A binder for this cyclophilin-like domain-containing protein from Oscillospiraceae faced a mixed surface. Across its strands and loops, aromatic rings lay among acidic and amide side chains, so covering the rings also meant accommodating polar groups that would otherwise bond to water.

Target sequence: MINLQIGERNLTAELEGNSSAQAFLELLQEGPVTVQMHDYGNFEKVGPLPTSLPENNQQITTEPGDIILYQGNSITVYYDVNTWNFTRLGRVQGVTQQELKDILGEGDVAITFTLSNS

Starting minibinder, 66 residues: ESRRERVRRAEEEFGINMLRFLDYKAEKYGDVDFEDPDNEAALEEFLEEVATFLEQAADNLEEILQ

Every structure and outcome here reflects a computational picture of the interface rather than an experiment.

The binder's first helix lay against target residues including Y40, E44 and Y70, while its second met W84, N85 and Q59. Each round mutated the template, meaning the best design so far, and was judged against it.

## Round 1: N17→I and N60→E

Binder N17 hydrogen-bonded to target N82 and the T83 backbone, and both N17 and N60 rested against target W84. The pair was predicted to be damaging, and no reliable pose emerged. Isoleucine cannot replace an amide's hydrogen bonds, though the new charge at 60 may also have mattered.

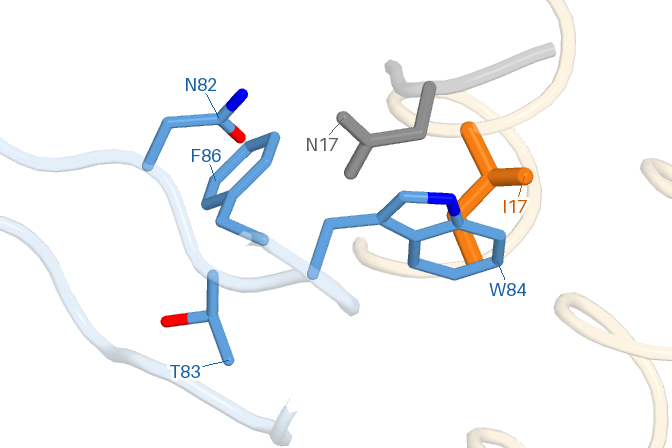
N17→I overlaid on the template's pose, with the old side chain gray, the new one orange, and target N82, T83 and W84 blue. These views use one predicted model apiece and draw its polar contacts as dashes; the text counts only contacts that most of the models share.

## Round 2: R20→A

Binder R20 lay among target Y40, F43, Y70 and F86, forming a salt bridge with E44 and a hydrogen bond with Y78. Trimming it was predicted to weaken binding. The binder could not be placed with confidence, probably because a methyl group reaches neither the rings nor the acid.

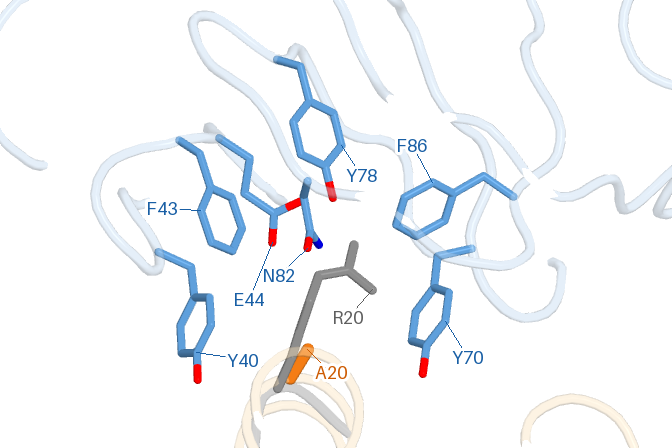
R20→A overlaid on the template's pose, with target Y40, E44, Y70 and Y78.

## Round 3: E13→K

Binder E13 leaned on target T83. Reversing its charge was predicted to be tolerated, and the template stayed. Lysine kept that contact, suggesting that charge mattered little here; new hydrogen bonds from the second helix to target W84 and N85 brought no net benefit.

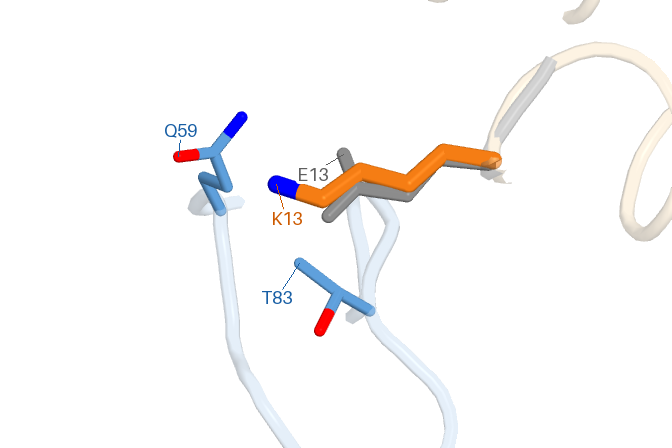
E13→K beside target Q59 and T83.

## Round 4: R20→L

Leucine replaced the arginine that paired with target E44 amid the aromatic rings. This was expected to hurt. No dependable pose was found, which suggested that hydrophobic bulk could not substitute for a long side chain with a polar tip.

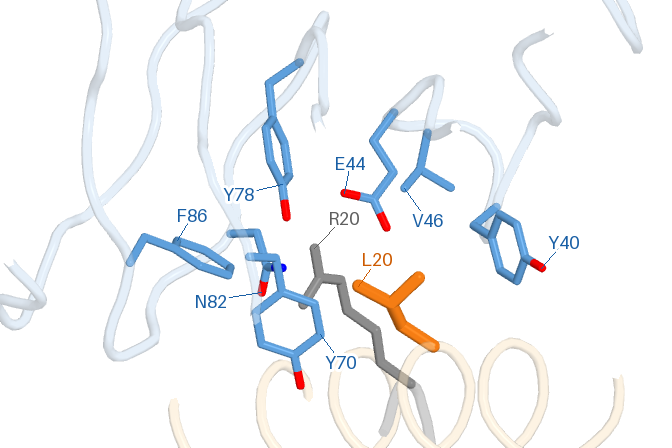
R20→L with target Y40, E44, Y70 and F86.

## Round 5: L19→F and R20→Y

Binder L19 only grazed target Y40, while R20 held the salt bridge to E44. Predicted binding was about unchanged, and neither mutation was kept. F19 found no lasting partner, but Y20 packed against target Y40, V46 and Y70 and hydrogen-bonded to E44. A neutral donor with enough reach could apparently stand in for arginine.

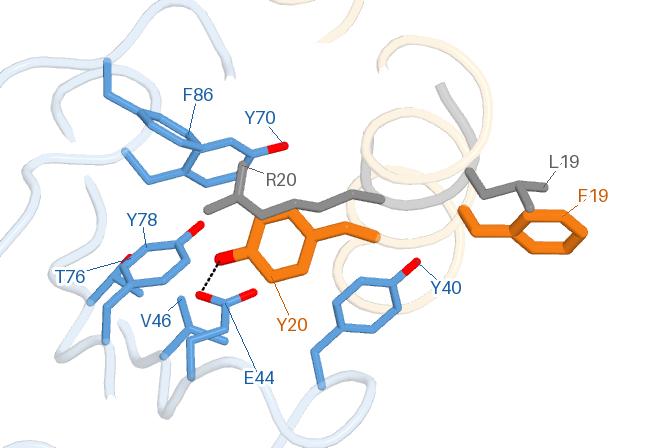
R20→Y and L19→F with target Y40, E44, V46 and Y70.

## Round 6: N17→T and Q56→Y

Binder N17 bonded to target N82 and T83, and Q56 lay against N85. Together the mutations were predicted to diminish binding, leaving the pose uncertain. Threonine may have been too short, or tyrosine too bulky.

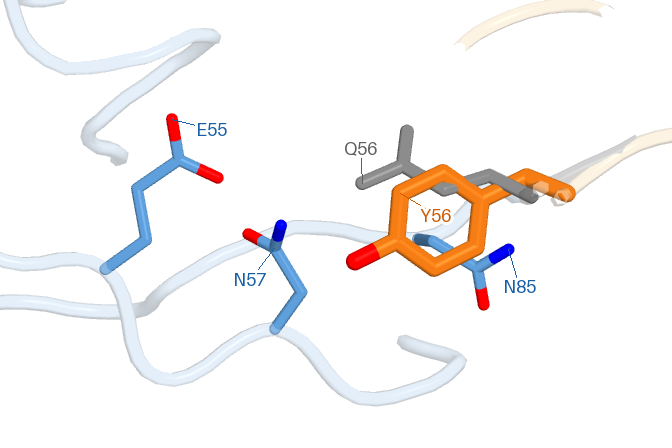
Q56→Y overlaid on the template's pose, near target E55, N57 and N85.

## Round 7: Y24→F and T52→R

Binder Y24 hydrogen-bonded to target E44 and touched V46 and Y70; T52 had no consistent contact. The combination was predicted to be advantageous and became the template.

F24 gave up the hydrogen bond but nestled against target Y40, V46 and Y70. R52 formed a salt bridge with target E55 and bonded to the Q71 backbone. Either the ring's packing or arginine's longer reach could explain the gain.

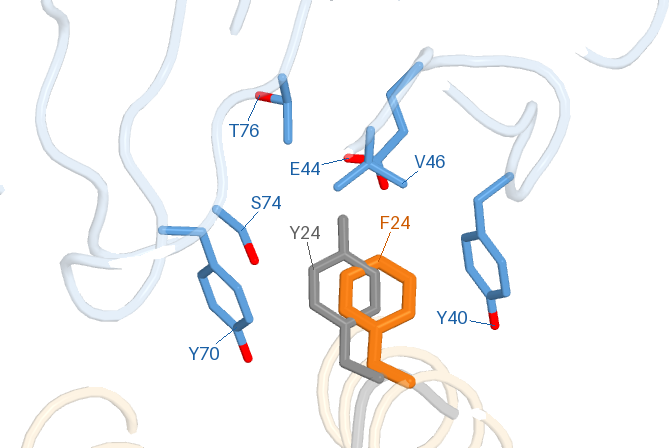
Y24→F among target Y40, E44, V46 and Y70.

## Round 8: R20→I and E27→D

Binder R20 still paired with target E44 and touched Y40 and Y70, while E27 skimmed H38. These changes were predicted to weaken binding. I20 touched target Y40, F43 and E44, and D27 bonded to Y40 as binder D23 ceased to. Leaving E44 without its polar partner was a plausible cost, although neither mutation was isolated.

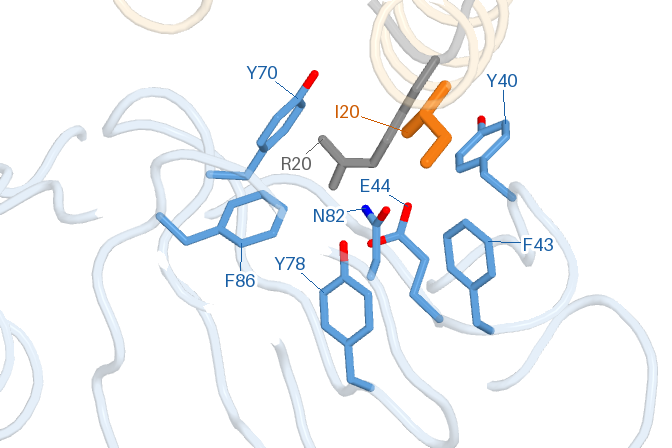
R20→I with target Y40, F43, E44 and Y70.

## Round 9: E63→A

Binder E63 rested against target Q59. Alanine was predicted to be tolerated but was not adopted. The contact faded, so it had probably contributed little.

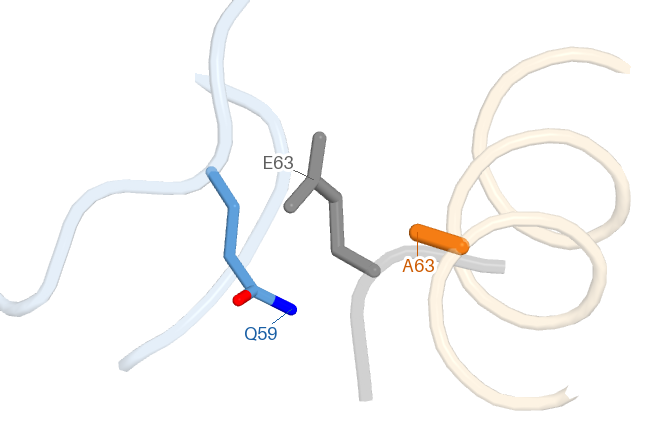
E63→A beside target Q59.

## Round 10: K28→N and E49→S

Binder K28 brushed target N73, and E49 made a backbone hydrogen bond with Q71. Shortening both was expected to hurt. N28 made no stable contact, S49 scarcely reached Q71, and binder K25 lost its bond to Q71. Despite new contacts elsewhere, including some to Q71, the hold on this target loop may have loosened.

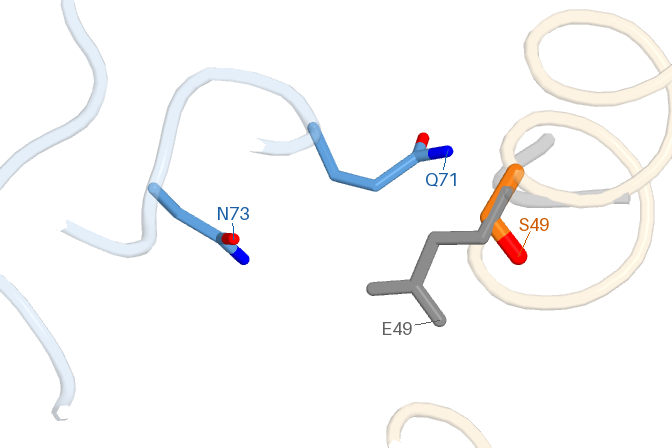
E49→S near target Q71 and N73.

## Round 11: E63→A and I64→N

Binder E63 lay against target Q59, which I64 only just reached. This pair was predicted to boost binding greatly, and both mutations entered the template.

A63 packed against Q59, N64 hydrogen-bonded to it, and binder E27 gained a bond to target H38. Since E63→A alone had been neutral, N64 probably drove the gain, perhaps aided by its smaller neighbor. An amide suits glutamine because each can donate and accept hydrogen bonds.

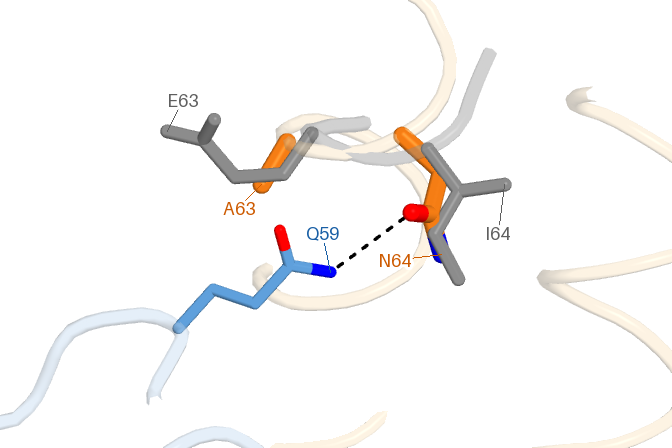
E63→A and I64→N beside target Q59.

## Round 12: F24→R

Binder F24 covered target Y40, V46 and Y70. Arginine there was predicted to be damaging. It retained only V46, and binder E49 lost its backbone bond with target Q71. A charged group seemed poorly matched to this largely nonpolar patch.

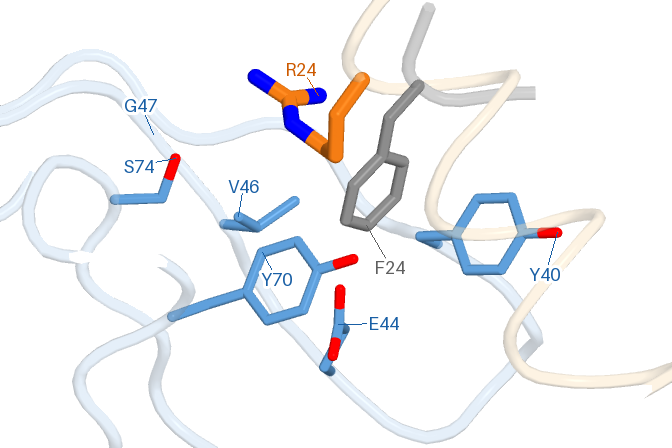
F24→R with target Y40, E44, V46 and Y70.

## Round 13: F24→R and N64→I

Arginine again replaced the ring on target Y40, V46 and Y70, while binder N64, the partner of Q59, reverted to isoleucine. The result was predicted to diminish binding sharply. R24 touched V46 and Y70, I64 hardly met Q59, and binder A63 lost its contact. The steeper fall than with F24→R alone supported a role for N64.

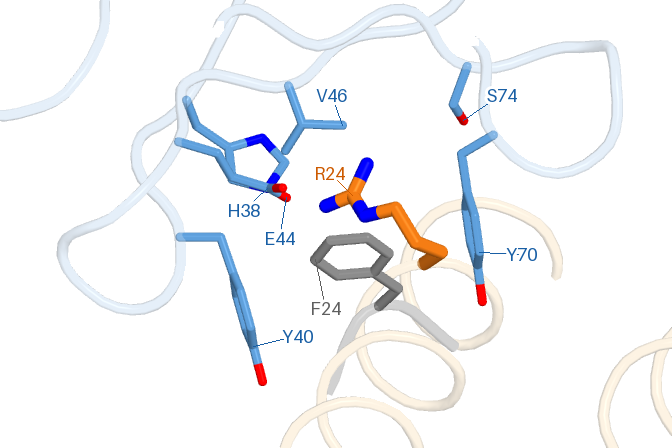
F24→R with target H38, Y40, V46 and Y70.

## Round 14: F24→I

Isoleucine took the place of the ring against target Y40, V46 and Y70. The swap was predicted to weaken binding. I24 lost Y70, while binder R20 lost its packing against Y40 and D23 its hydrogen bond there. Hydrophobicity alone seemed insufficient; branching beside the backbone may have fitted poorly.

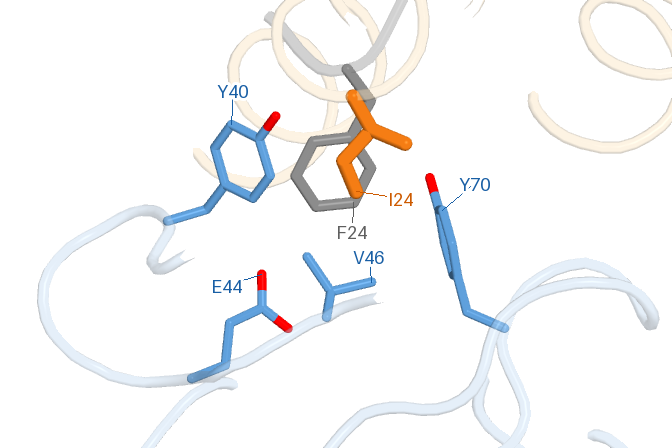
F24→I among target Y40, V46 and Y70.

## Round 15: V7→R

Binder V7, early in the first helix, had no persistent contact with the target. Arginine was expected to help and was carried forward. R7 found no steady partner either, so the contacts did not explain the gain.

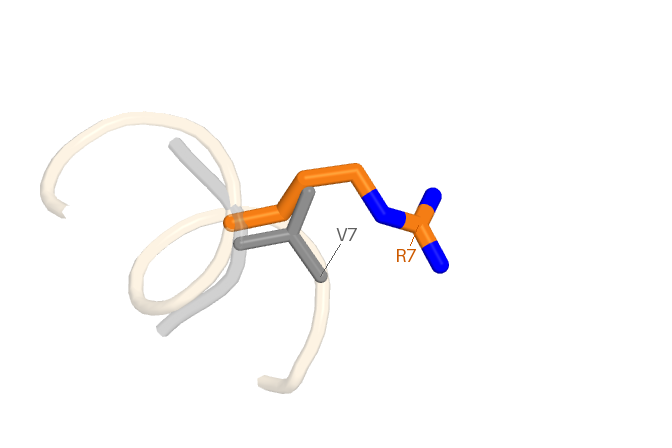
V7→R, with no target residue near enough to draw.

## Round 16: F24→L

Binder F24, still against target Y40, V46 and Y70, became leucine. This was predicted to be tolerated, and the template kept phenylalanine. L24 held only Y70, the contact isoleucine had lost, hinting that a nonpolar side chain could suffice if it reached that ring.

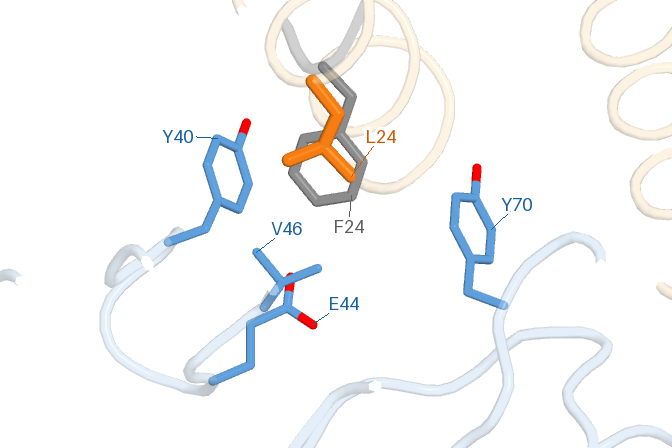
F24→L among target Y40, V46 and Y70.

## Round 17: R20→N and F53→Y

Binder R20 engaged target Y40, E44, Y70 and F86, and F53 rested on W84. The pair was predicted to be severely damaging, with no trustworthy pose. Asparagine was probably too short to replace arginine, though a hydroxyl near W84 may have added to the cost.

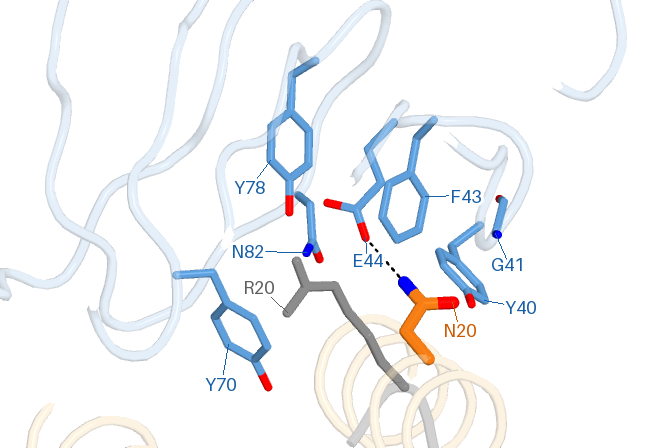
R20→N with target Y40, F43, E44 and Y70.

## Round 18: N17→H and L19→Y

Binder N17 bonded to target N82 and T83 beside W84, while L19 lightly touched Y40. These mutations were expected to hurt badly, and the binder's placement became uncertain. Histidine may not have fitted asparagine's bonding geometry, but N17 was never mutated alone.

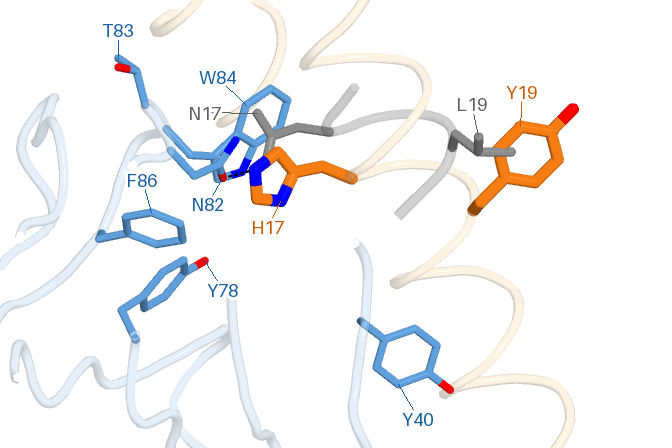
N17→H and L19→Y with target Y40, N82, T83 and W84.

## What the predictions favored

The best design came from round 15 and carried V7→R, Y24→F, T52→R, E63→A and I64→N. Together they were predicted to strengthen binding greatly over the start.

Final sequence: ESRRERRRRAEEEFGINMLRFLDFKAEKYGDVDFEDPDNEAALEEFLEEVARFLEQAADNLEANLQ

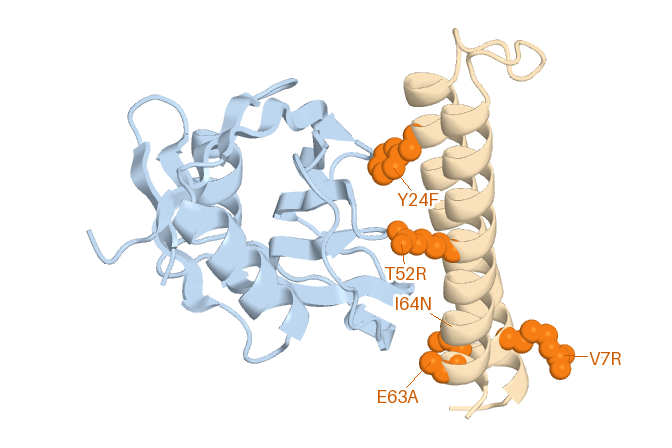
The final complex, with the target pale blue, the binder pale orange and the mutated side chains as orange spheres.

On the binder's first helix, the predictions favored a long hydrogen-bond donor at 20, able to pack among the target's rings and reach E44: arginine, or possibly tyrosine. Position 24 preferred phenylalanine or leucine against target Y70. Asparagine at 17 appeared worth keeping for target N82 and T83.

On the second helix, the clearest preference was asparagine at 64, facing target Q59. The favored design also set R52 against target E55, E49 against Q71, and F53, A57 and N60 around W84. Binder positions 13 and 63 each tolerated a change, while R7 helped for reasons unseen at the interface.

The predictions argued against short or purely aliphatic side chains at 20, arginine or isoleucine at 24, and isoleucine at 64. Less certainly, because the mutations came in pairs, they discouraged replacing binder N17 or shortening K28 and E49.